# Shaping a minibinder against a DUF309 domain-containing protein

The target is a DUF309 domain-containing protein from Hahella.

Target sequence: MRFLCPTHEEWYSLQPEEELVNNWMHWMHLSGCYYQNSQWNRALPYIGSSFDLARLLLSRQGEERKTAITLLTLSGIYLSNVFHHMGDEVESNKVLNIACEYLARFSEPATNSSVMQCMSCLSDTRAHDMFVAHHLNMPLARRSSSQATH

Starting binder sequence: RRFRLVDDSRFLRFLAFFNRFFRPLFGNIYLVREGDRYFLVDDDGRLLSEVDLESRDELSDDDEEEIFRRLREIFLREIRRAESFEDFIRRFRR

Here is the predicted structure of the unmutated complex.
């Protein structure tokens, strides 16, 4: 699963860590505009690109590793939750598995308790709507069933 | 007190998103001015940052980028100050 094309991923791999964080923030912002209107398909490329940037930032094992752990967890929960709203549980679970794999592979021992907390939050899928509402300040998504539109 | 609220309609729309994202940490964030100087403040009137804006009546794209840059710096500072992910999440207001 990847949202950044190989050319963009290579370009960001050469940029300062600050640039990756800046674009993470920008794309999370844009995705929020679509998320609040339940426009999942339009939100997805921005959230996915933010998730890919957080993965890239963490894999660098640079000075912003603690930051990367947080950004990956936030965007991982958000991306997984958007897939869930789209009814794509396979991709939703794949996001969570990728996030946990990256946390396990690229985290320092000094961040072990924070990594465990992140994995716990990622794994508690029943809480993700409330997590997004409370901690990313996005309202609970308006639900539409296939049988009702009012 | 000496500050005047900036109530430009483009700014209000721009801030609606940022206030949703940052409200758990700071409550609402406002852009205020004193003469030709602009500042970001929270609900308690606490000064978060000065911002260097060129426009008087409407935010330009450059002004919005400067505001976003300052908000990014504040967000990163809170991540760096937190002892753990759980500590960072606990700092969010309800």
């Amino acid at each position: 699963m990847r949202f950044l094309c190989p050319t963009h991923e290579e370009w960001y791999s050469l940029q300062p860590e600050e640039e990756l964080v800046n674009n993470w923030m920008h794309w999370m912002h844009l995705s929020g505009c679509y998320y609040q209107n339940s426009q999942w398909n339009r939100a997805l490329p921005y959230i996915g690109s933010s998730f890919d940037l957080a993965r890239l930032l963490l894999s660098r094992q640079g000075e912003e590793r603690k930051t990367a752990i947080t950004l990956l967890t936030l965007s991982g929960i958000y991306l997984s939750n958007v897939f869930h709203h789209m009814g794509d549980e396979v991709e939703s679970n794949k996001v969570l598995n990728i996030a946990c794999e990256y946390l396990a592979r690229f985290s320092e021992p000094a961040t072990n308790s924070s990594v465990m907390q992140c994995m716990s939050c990622l794994s508690d899928t029943r809480a993700h709507d409330m997590f997004v509402a409370h901690h990313l300040n996005m309202p609970l998504a308006r639900r539409s069933s296939s049988q009702a539109t009012h | 007190r000496r500050f005047r609220l900036v109530d430009d309609s483009r700014f209000l729309r721009f801030l609606a998103f940022f206030n949703r994202f940052f409200r758990p940490l700071f409550g609402n964030i406002y852009l205020v001015r004193e003469g030709d100087r602009y500042f970001l403040v929270d609900d308690d009137g606490r000064l978060l940052s000065e911002v260097d804006l060129e426009s008087r009546d409407e935010l330009s794209d450059d002004d919005e980028e400067e505001i976003f840059r300052r908000l990014r710096e504040i967000f990163l500072r809170e991540i760096r100050r937190a002892e753990s992910f759980e500590d960072f999440i606990r700092r969010f207001r309800r």

Every structure and binding outcome here is a computed prediction, not a measurement.

## The first helix and the turn between the second and third

The first candidate carries Arg80Tyr, in the binder's second helix, and Ala82Leu, in the loop after it. For this binder, the pair is predicted to hinder binding. One change trades a positive charge for an aromatic ring, and the other enlarges a small side chain. Neither design can be placed reliably on the target, so contacts offer no explanation. The starting design remains the current lead.

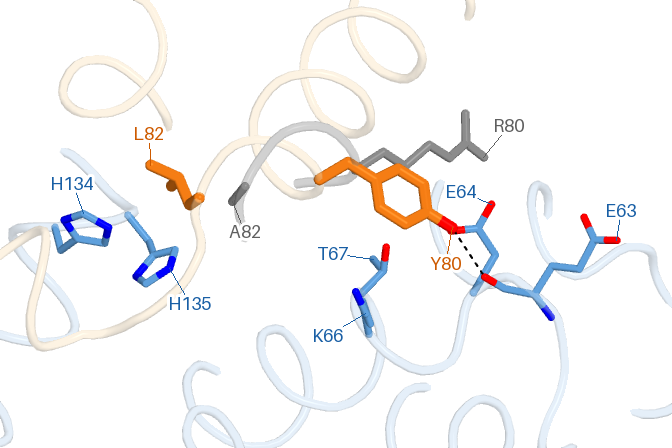
Arg80Tyr and Ala82Leu with target Glu64, Lys66 and Thr67, showing old side chains in gray, new ones in orange and target residues in blue. The close-ups each come from a single predicted structure, whose polar contacts are dashed; a bond that most other predictions lack is treated as absent in the text.

The predicted outcome of Arg20Gln, Arg72Asn and Ser84Tyr is a loss of binding to the target. The first two helices each give up a positive charge, and the loop before the third gains a ring. The binder's placement is still uncertain, leaving the cause open.

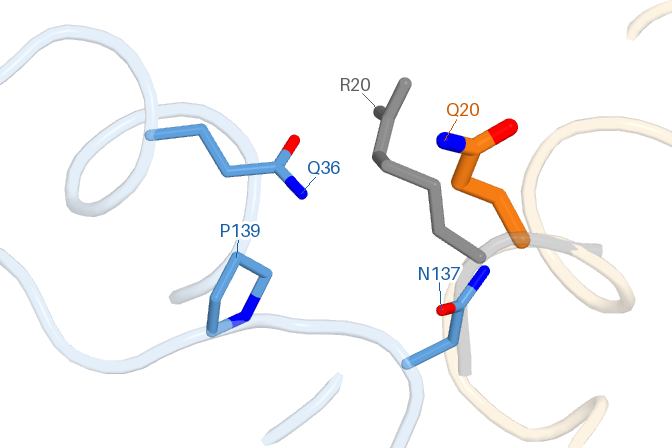
Arg20Gln with target Gln36, Asn137 and Pro139.

Against the current lead, the candidate with Phe17Ala and Arg23Gly wins on predicted affinity. Both changes lie in the first helix, and the binder now takes a defined position. Its Ala17 grazes target His29, while its Gly23 makes no lasting contact. Removing a bulky ring may let the helix approach the target, though the two changes cannot be judged separately. Both carry forward.

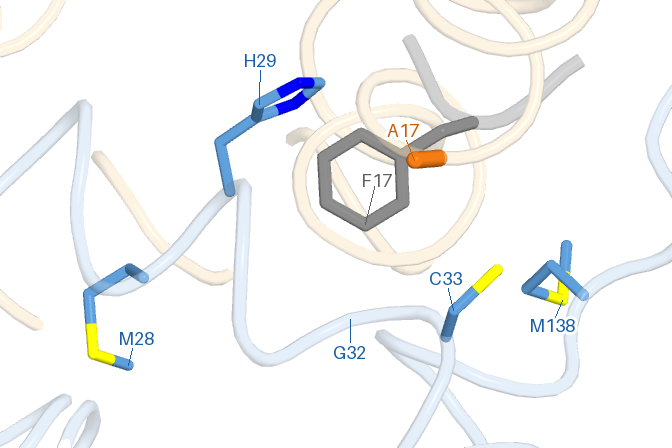
Phe17Ala with target Met28, His29, Gly32 and Cys33.

## Contacts across the three helices

The expected effect on affinity of Glu65Leu, Glu86Tyr and Phe92Tyr is detrimental. In the current lead's third helix, Glu86 rests against target Gln117 and shares a backbone hydrogen bond with it. Binder Phe92 lies against target His135 and has a backbone hydrogen bond to target His134, while binder Glu65, in the second helix, has no steady partner. The candidate loses its defined placement, perhaps because the third helix is disturbed, and is set aside.

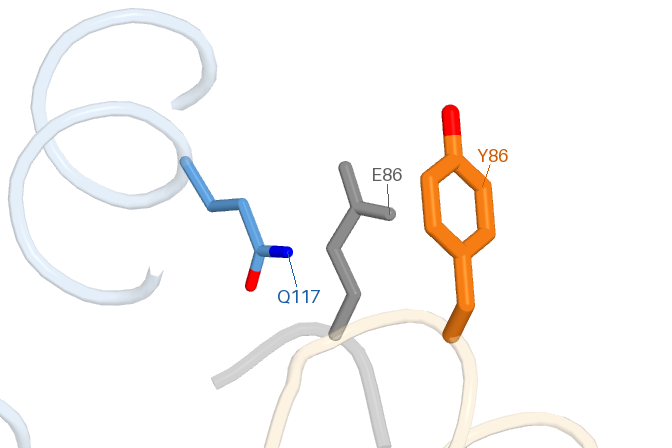
Glu86Tyr with target Gln117, the candidate overlaid on the earlier design's pose.

For this binder, Phe14Tyr together with Asn28Met is predicted to weaken binding. Binder Phe14, in the first helix, sits against target His29, and binder Asn28, in a loop, against target Leu140. Neither replacement holds a contact, and binder Phe92 also leaves target His135. New packing appears, from binder Pro24 to target His134 and Met138 and from binder Leu25 to target His135, but it apparently does not compensate.

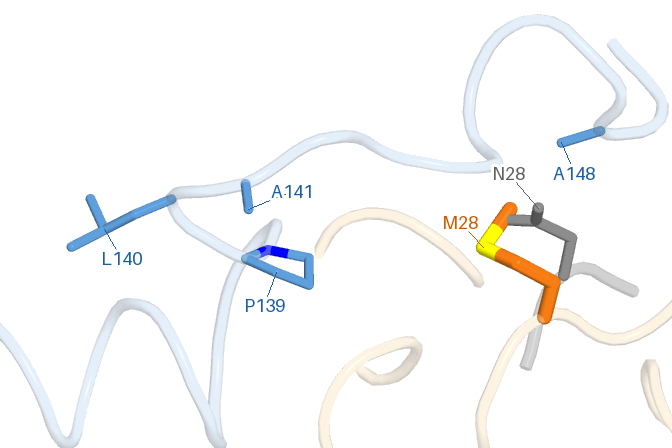
Asn28Met with target Pro139, Leu140 and Ala141.

The computed outcome of Phe68Ala, Leu76Phe and Ile89Asn is a large loss of binding. All three alter hydrophobic contacts. In the binder's second helix, Phe68 covers target Met25 and His26, and Leu76 meets target Val21; in its third, Ile89 meets target Phe131. Shrinking one side chain, enlarging another and making the third polar could each spoil the fit, and the candidate has no reliable placement.

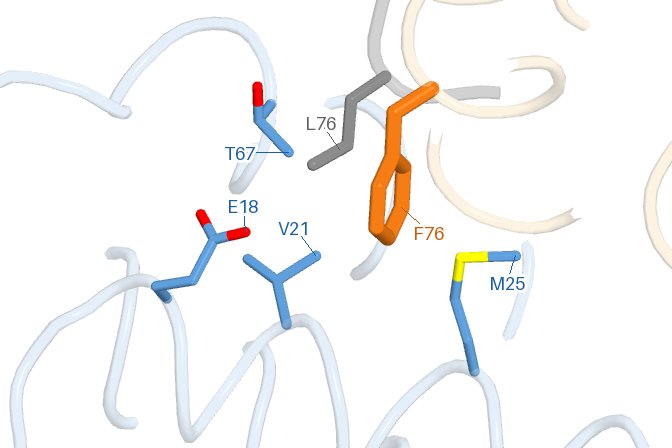
Leu76Phe with target Val21, Met25 and Thr67, the candidate overlaid on the earlier design's pose.

## Beside target Tyr35 and Gln36

Against the current lead, the candidate with Arg20Thr and Phe92Arg wins on predicted affinity by a wide margin. Binder Arg20 only leans on target Gln36, whereas Thr20 hydrogen-bonds to it and nestles against target Gly32 and Tyr35. Threonine offers a hydroxyl and a methyl group close to the backbone, which may suit a close approach between helices.

The binder also shifts. Its Phe14 gains a backbone hydrogen bond to target His29, and its Phe21 moves from target Leu136 to Gly32 and Tyr35. Binder Arg92 keeps neither of the old contacts with target His134 and His135, binder Pro24 leaves target His135, and binder Phe85 loses a backbone hydrogen bond to target Gln117. A better seat for the first helix seems to outweigh these losses, but the credit belongs to the pair. Both changes enter the current lead.

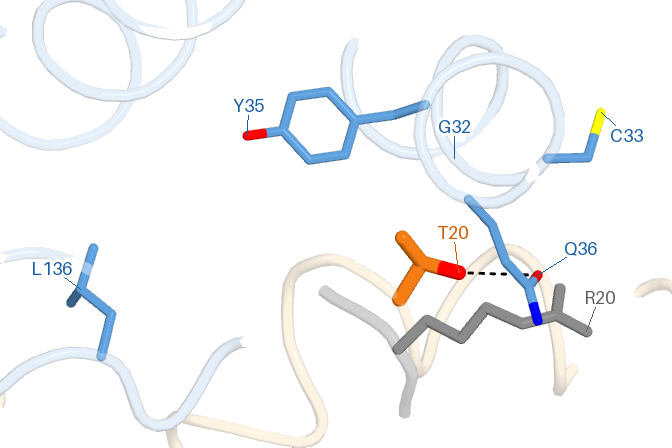
Arg20Thr with target Gly32, Tyr35 and Gln36.

The expected effect on affinity of Thr20Phe, Ala82Asn and Ile89Phe is strongly detrimental. Phenylalanine cannot supply the side-chain hydroxyl that binder Thr20 offers target Gln36, and it may crowd target Gly32 and Tyr35. The other changes affect binder Ala82, which has a backbone hydrogen bond to target Lys66, and binder Ile89, which fits against target Phe131 and His135. No dependable complex emerges, and any of the three could contribute.

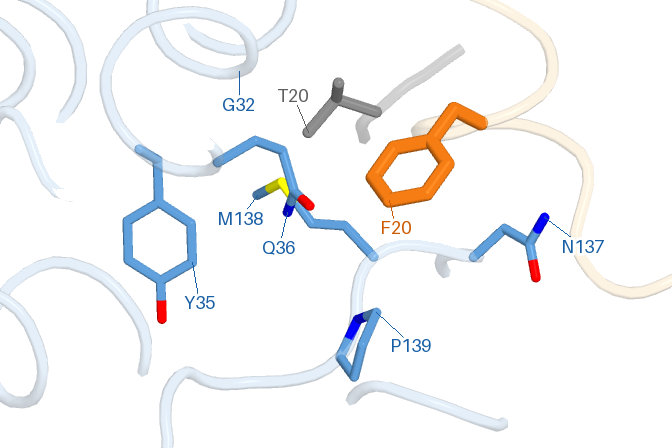
Thr20Phe with target Gly32, Tyr35 and Gln36.

## The face of the second helix

For this binder, Phe68Met with Leu76Thr is predicted to hinder binding severely. The current lead's Phe68 spans target Met25, His26 and His29, and its Leu76 rests on target Val21. Methionine is hydrophobic but lacks a flat ring, while threonine is shorter and more polar than leucine. The candidate's position becomes uncertain, suggesting that this face depends on the shape or reach of these side chains.

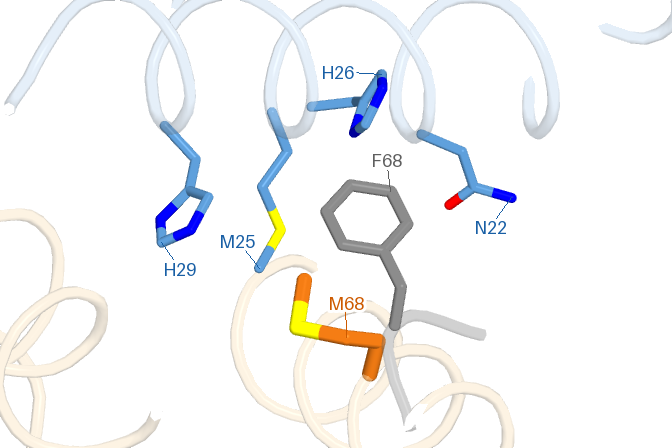
Phe68Met with target Asn22, Met25, His26 and His29.

The modelled outcome of Phe68Asp and Arg80Met is a large loss of binding. Aspartate puts a small charged group where the binder's ring covers target Met25 and the nearby histidines, and burying a charge is usually costly. Binder Arg80 forms a salt bridge with target Glu64 and a backbone hydrogen bond to target Lys66; neutral methionine cannot keep the salt bridge. Either change could explain why this candidate finds no clear position.

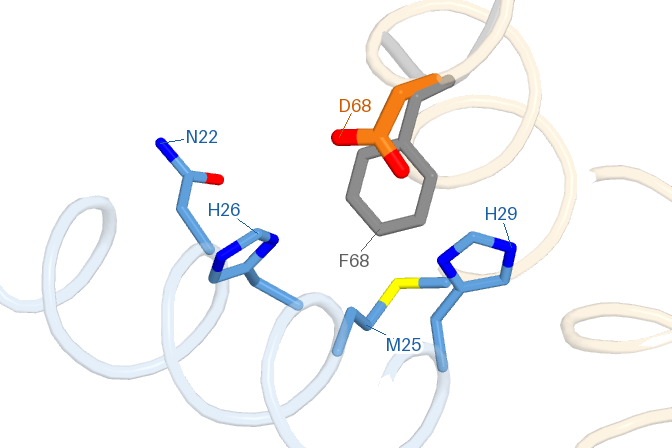
Phe68Asp with target Met25, His26 and His29, the candidate overlaid on the earlier design's pose.

Against the current lead, the candidate with Arg72Met and Ile79Asn loses heavily on predicted affinity. Binder Arg72 hydrogen-bonds to target Asn22 and lies along both that residue and target Met25. Binder Ile79 contacts target Thr67 and Thr70. The changes remove a polar group from a hydrogen-bonding site and add one at a packing site, a plausible reason why the complex is no longer well defined.

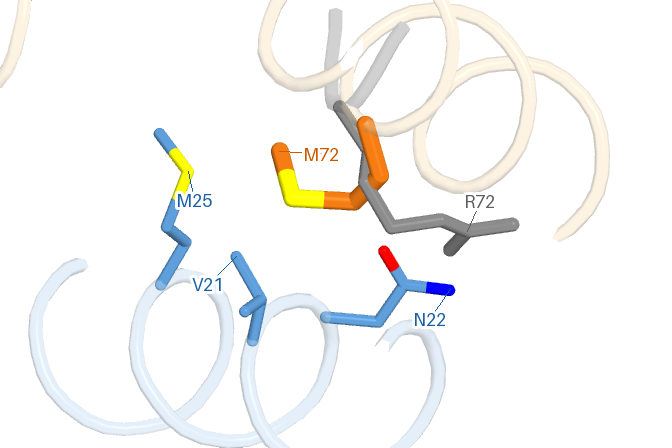
Arg72Met with target Val21, Asn22 and Met25.

## Along the target helix from His29 to Gln36

The expected effect on affinity of Thr20Gln and Arg93Phe is detrimental. Binder Gln20 still touches target Tyr35 and Gln36, but it leaves target Gly32 and hydrogen-bonds to target Asn137 instead of Gln36. In the binder's third helix, Arg93 packs against and hydrogen-bonds to target His134, whereas Phe93 only brushes target His135 and Arg143. The new hydrogen bond seems not to repay what the two positions give up.

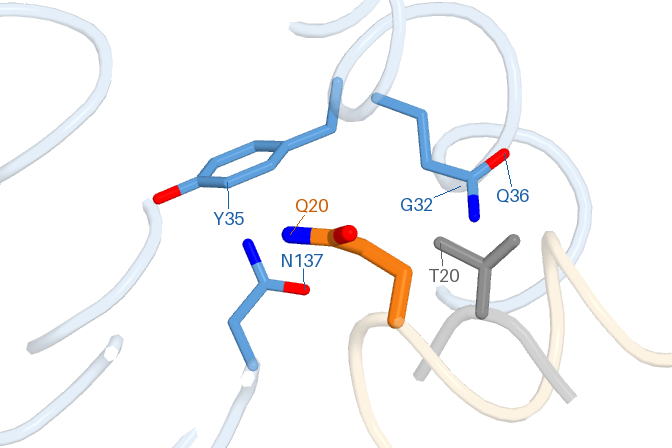
Thr20Gln with target Gly32, Tyr35, Gln36 and Asn137.

For this binder, Ala17Asn with Phe18Tyr is predicted to hinder binding. Binder Ala17 only skims target His29, Gly32 and Cys33, while Asn17 presses against His29 and Cys33 and hydrogen-bonds to the latter's backbone. However, binder Tyr18 retains little of Phe18's packing against target His29, and binder Phe14 loses its backbone hydrogen bond to that histidine. Extra contact at one position may come at the expense of its neighbours.

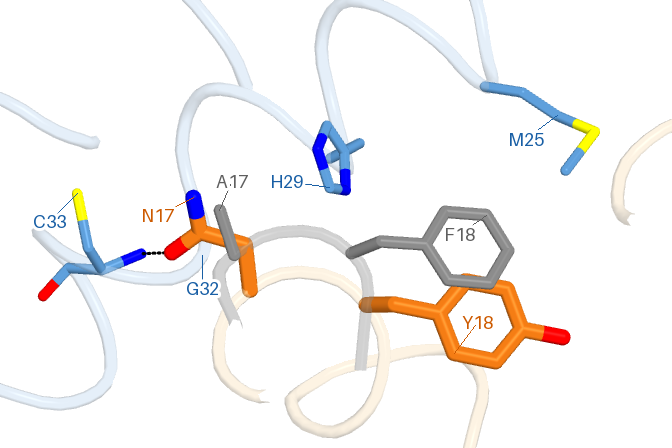
Ala17Asn and Phe18Tyr with target Met25, His29, Gly32 and Cys33.

## Between target Val21 and Lys66

The predicted outcome of Phe68Ala, Leu76Tyr and Ala82Gly is a steep loss of binding. The binder loses its ring over target Met25, His26 and His29, and gains a bulky, partly polar one where leucine meets target Val21. Glycine may also loosen the loop that hydrogen-bonds to target Lys66. The candidate cannot be placed with confidence, so these explanations remain inferences.

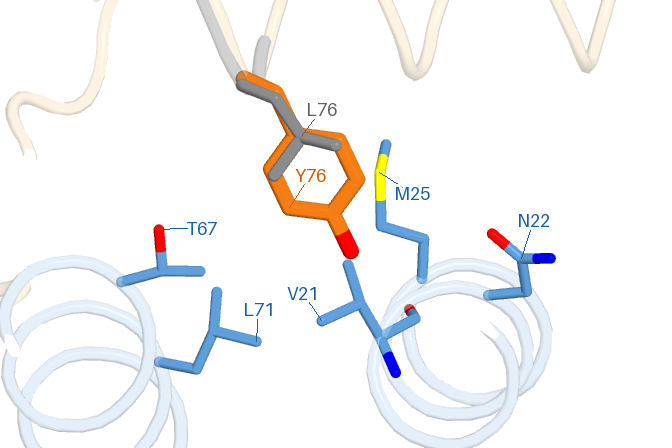
Leu76Tyr with target Val21, Met25 and Thr67, the candidate overlaid on the earlier design's pose.

Against the current lead, the candidate with Leu76Ala and Arg80Gln falls far behind on computed affinity. Alanine probably cannot reach target Val21 as leucine does, and glutamine lacks the charge for a salt bridge with target Glu64. The placement becomes unreliable even with binder Phe68 intact, which suggests that the ring alone cannot hold the second helix in position.

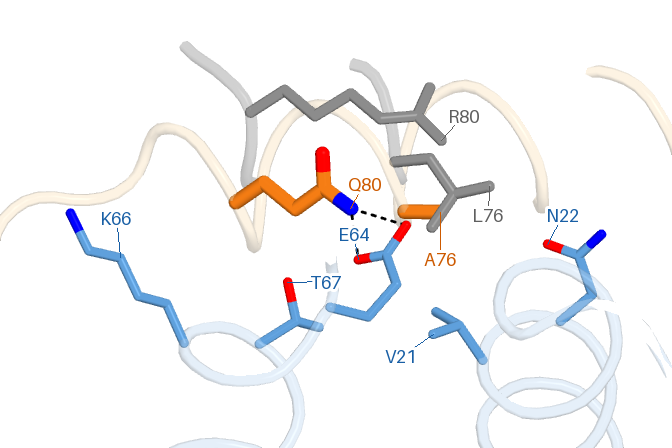
Arg80Gln and Leu76Ala with target Val21, Glu64 and Lys66.

## The first helix and its surroundings

The expected effect on affinity of Ala16Ser, Phe21Ile and Asp44Arg is beneficial. Binder Ala16 hardly reaches target Gln36, whereas Ser16 hydrogen-bonds to it. Binder Ile21 keeps the ring's contacts with target Met28, Gly32, Tyr35 and Tyr78, gives up target Ser31 and Ile47, and adds a backbone hydrogen bond to target Tyr78. Binder loop position 44 has no steady contact before or after, and binder Ile89 slips off target His135. The new hydrogen bonds may explain the gain, although no change is tested alone. All three carry forward.

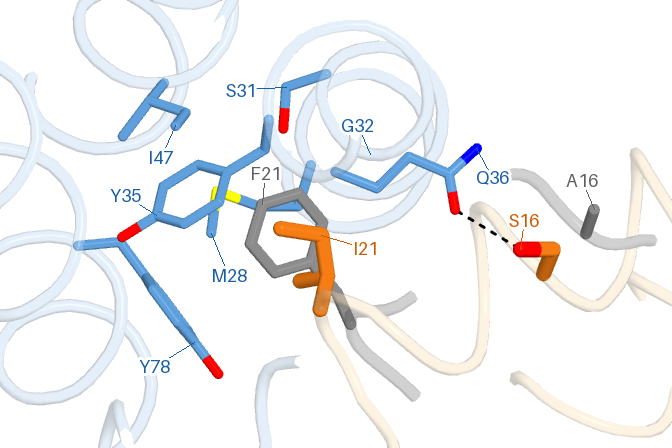
Phe21Ile and Ala16Ser with target Met28, Gly32, Tyr35, Gln36 and Tyr78.

For this binder, Phe26Leu is predicted to help binding. Neither side chain at this first-helix position holds a contact with the target, so the effect appears indirect. In the binder's third helix, Phe85 gains packing against target Gln117 and Phe131 and a backbone hydrogen bond to Gln117, while binder Ile79 leaves target Thr67. The smaller leucine may let the binder's helices settle differently against one another. The change joins the current lead.

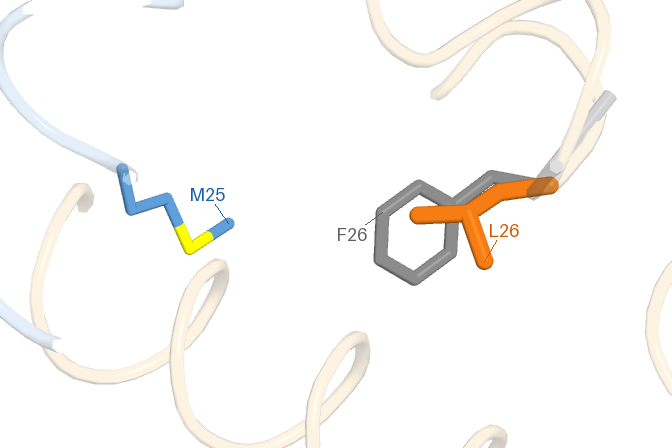
Phe26Leu with target Met25.

The modelled outcome of Ser16Thr, Arg72Val and Arg93Gln is a large loss of binding. Binder Thr16 has a hydroxyl but does not keep serine's hydrogen bond to target Gln36. Binder Val72 still touches target Met25 but loses target Asn22, and binder Gln93 only grazes target His135, where the arginine packs. Nearby, binder Ala17 leaves target Cys33, and binder Thr20 loses both its packing against target Tyr35 and its hydrogen bond to target Gln36. Binder Ile79 regains target Thr67, apparently too little to offset the lost polar contacts.

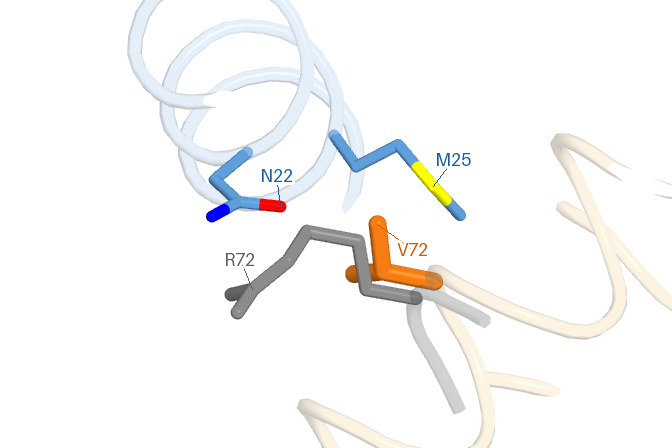
Arg72Val with target Asn22 and Met25.

## The whole interface

The best design is the lead that emerges from Phe26Leu, and it is predicted to bind far better than the start, with a confidently modelled interface. It carries Ala16Ser, Phe17Ala, Arg20Thr, Phe21Ile, Arg23Gly, Phe26Leu, Asp44Arg and Phe92Arg.

Final binder sequence: RRFRLVDDSRFLRFLSAFNTIFGPLLGNIYLVREGDRYFLVDDRGRLLSEVDLESRDELSDDDEEEIFRRLREIFLREIRRAESFEDFIRRRRR

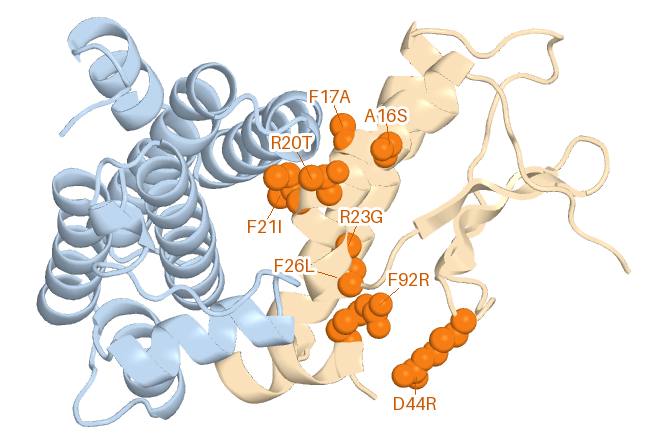
The final complex, with the target in pale blue, the binder in pale orange and side chains that differ from the start as orange spheres.

Opposite target Gly32 to Gln36, the predictions favor compact side chains on the binder's first helix: alanine at 17 for a close fit, and serine at 16 and threonine at 20 for hydrogen bonds to target Gln36. Hydrophobic residues flank them, with binder Phe14 and Phe18 on target His29 and binder Ile21 among target Met28, Tyr35 and Tyr78. Away from direct contact, leucine is preferred to phenylalanine at binder position 26.

On the binder's second helix, they favor the original residues: aromatic Phe68 over target Met25, His26 and His29, long polar Arg72 at target Asn22, aliphatic Leu76 and Ile79 at target Val21 and Thr70, and positive Arg80 opposite target Glu64. Binder Ala82 adds a backbone hydrogen bond to target Lys66. On the third helix, binder Phe85 fills a broad patch including target Leu74 and Phe131, while binder Ile89 and Arg93 meet target His135.

The predictions disfavor candidates that enlarge the small first-helix residues, turn binder Phe14 or Phe18 into tyrosine, resize or add polarity to the second helix's hydrophobic contacts, or remove binder Arg72, Arg80 or Arg93. Because those changes come in combinations, the evidence is firmer for each patch than for any single residue.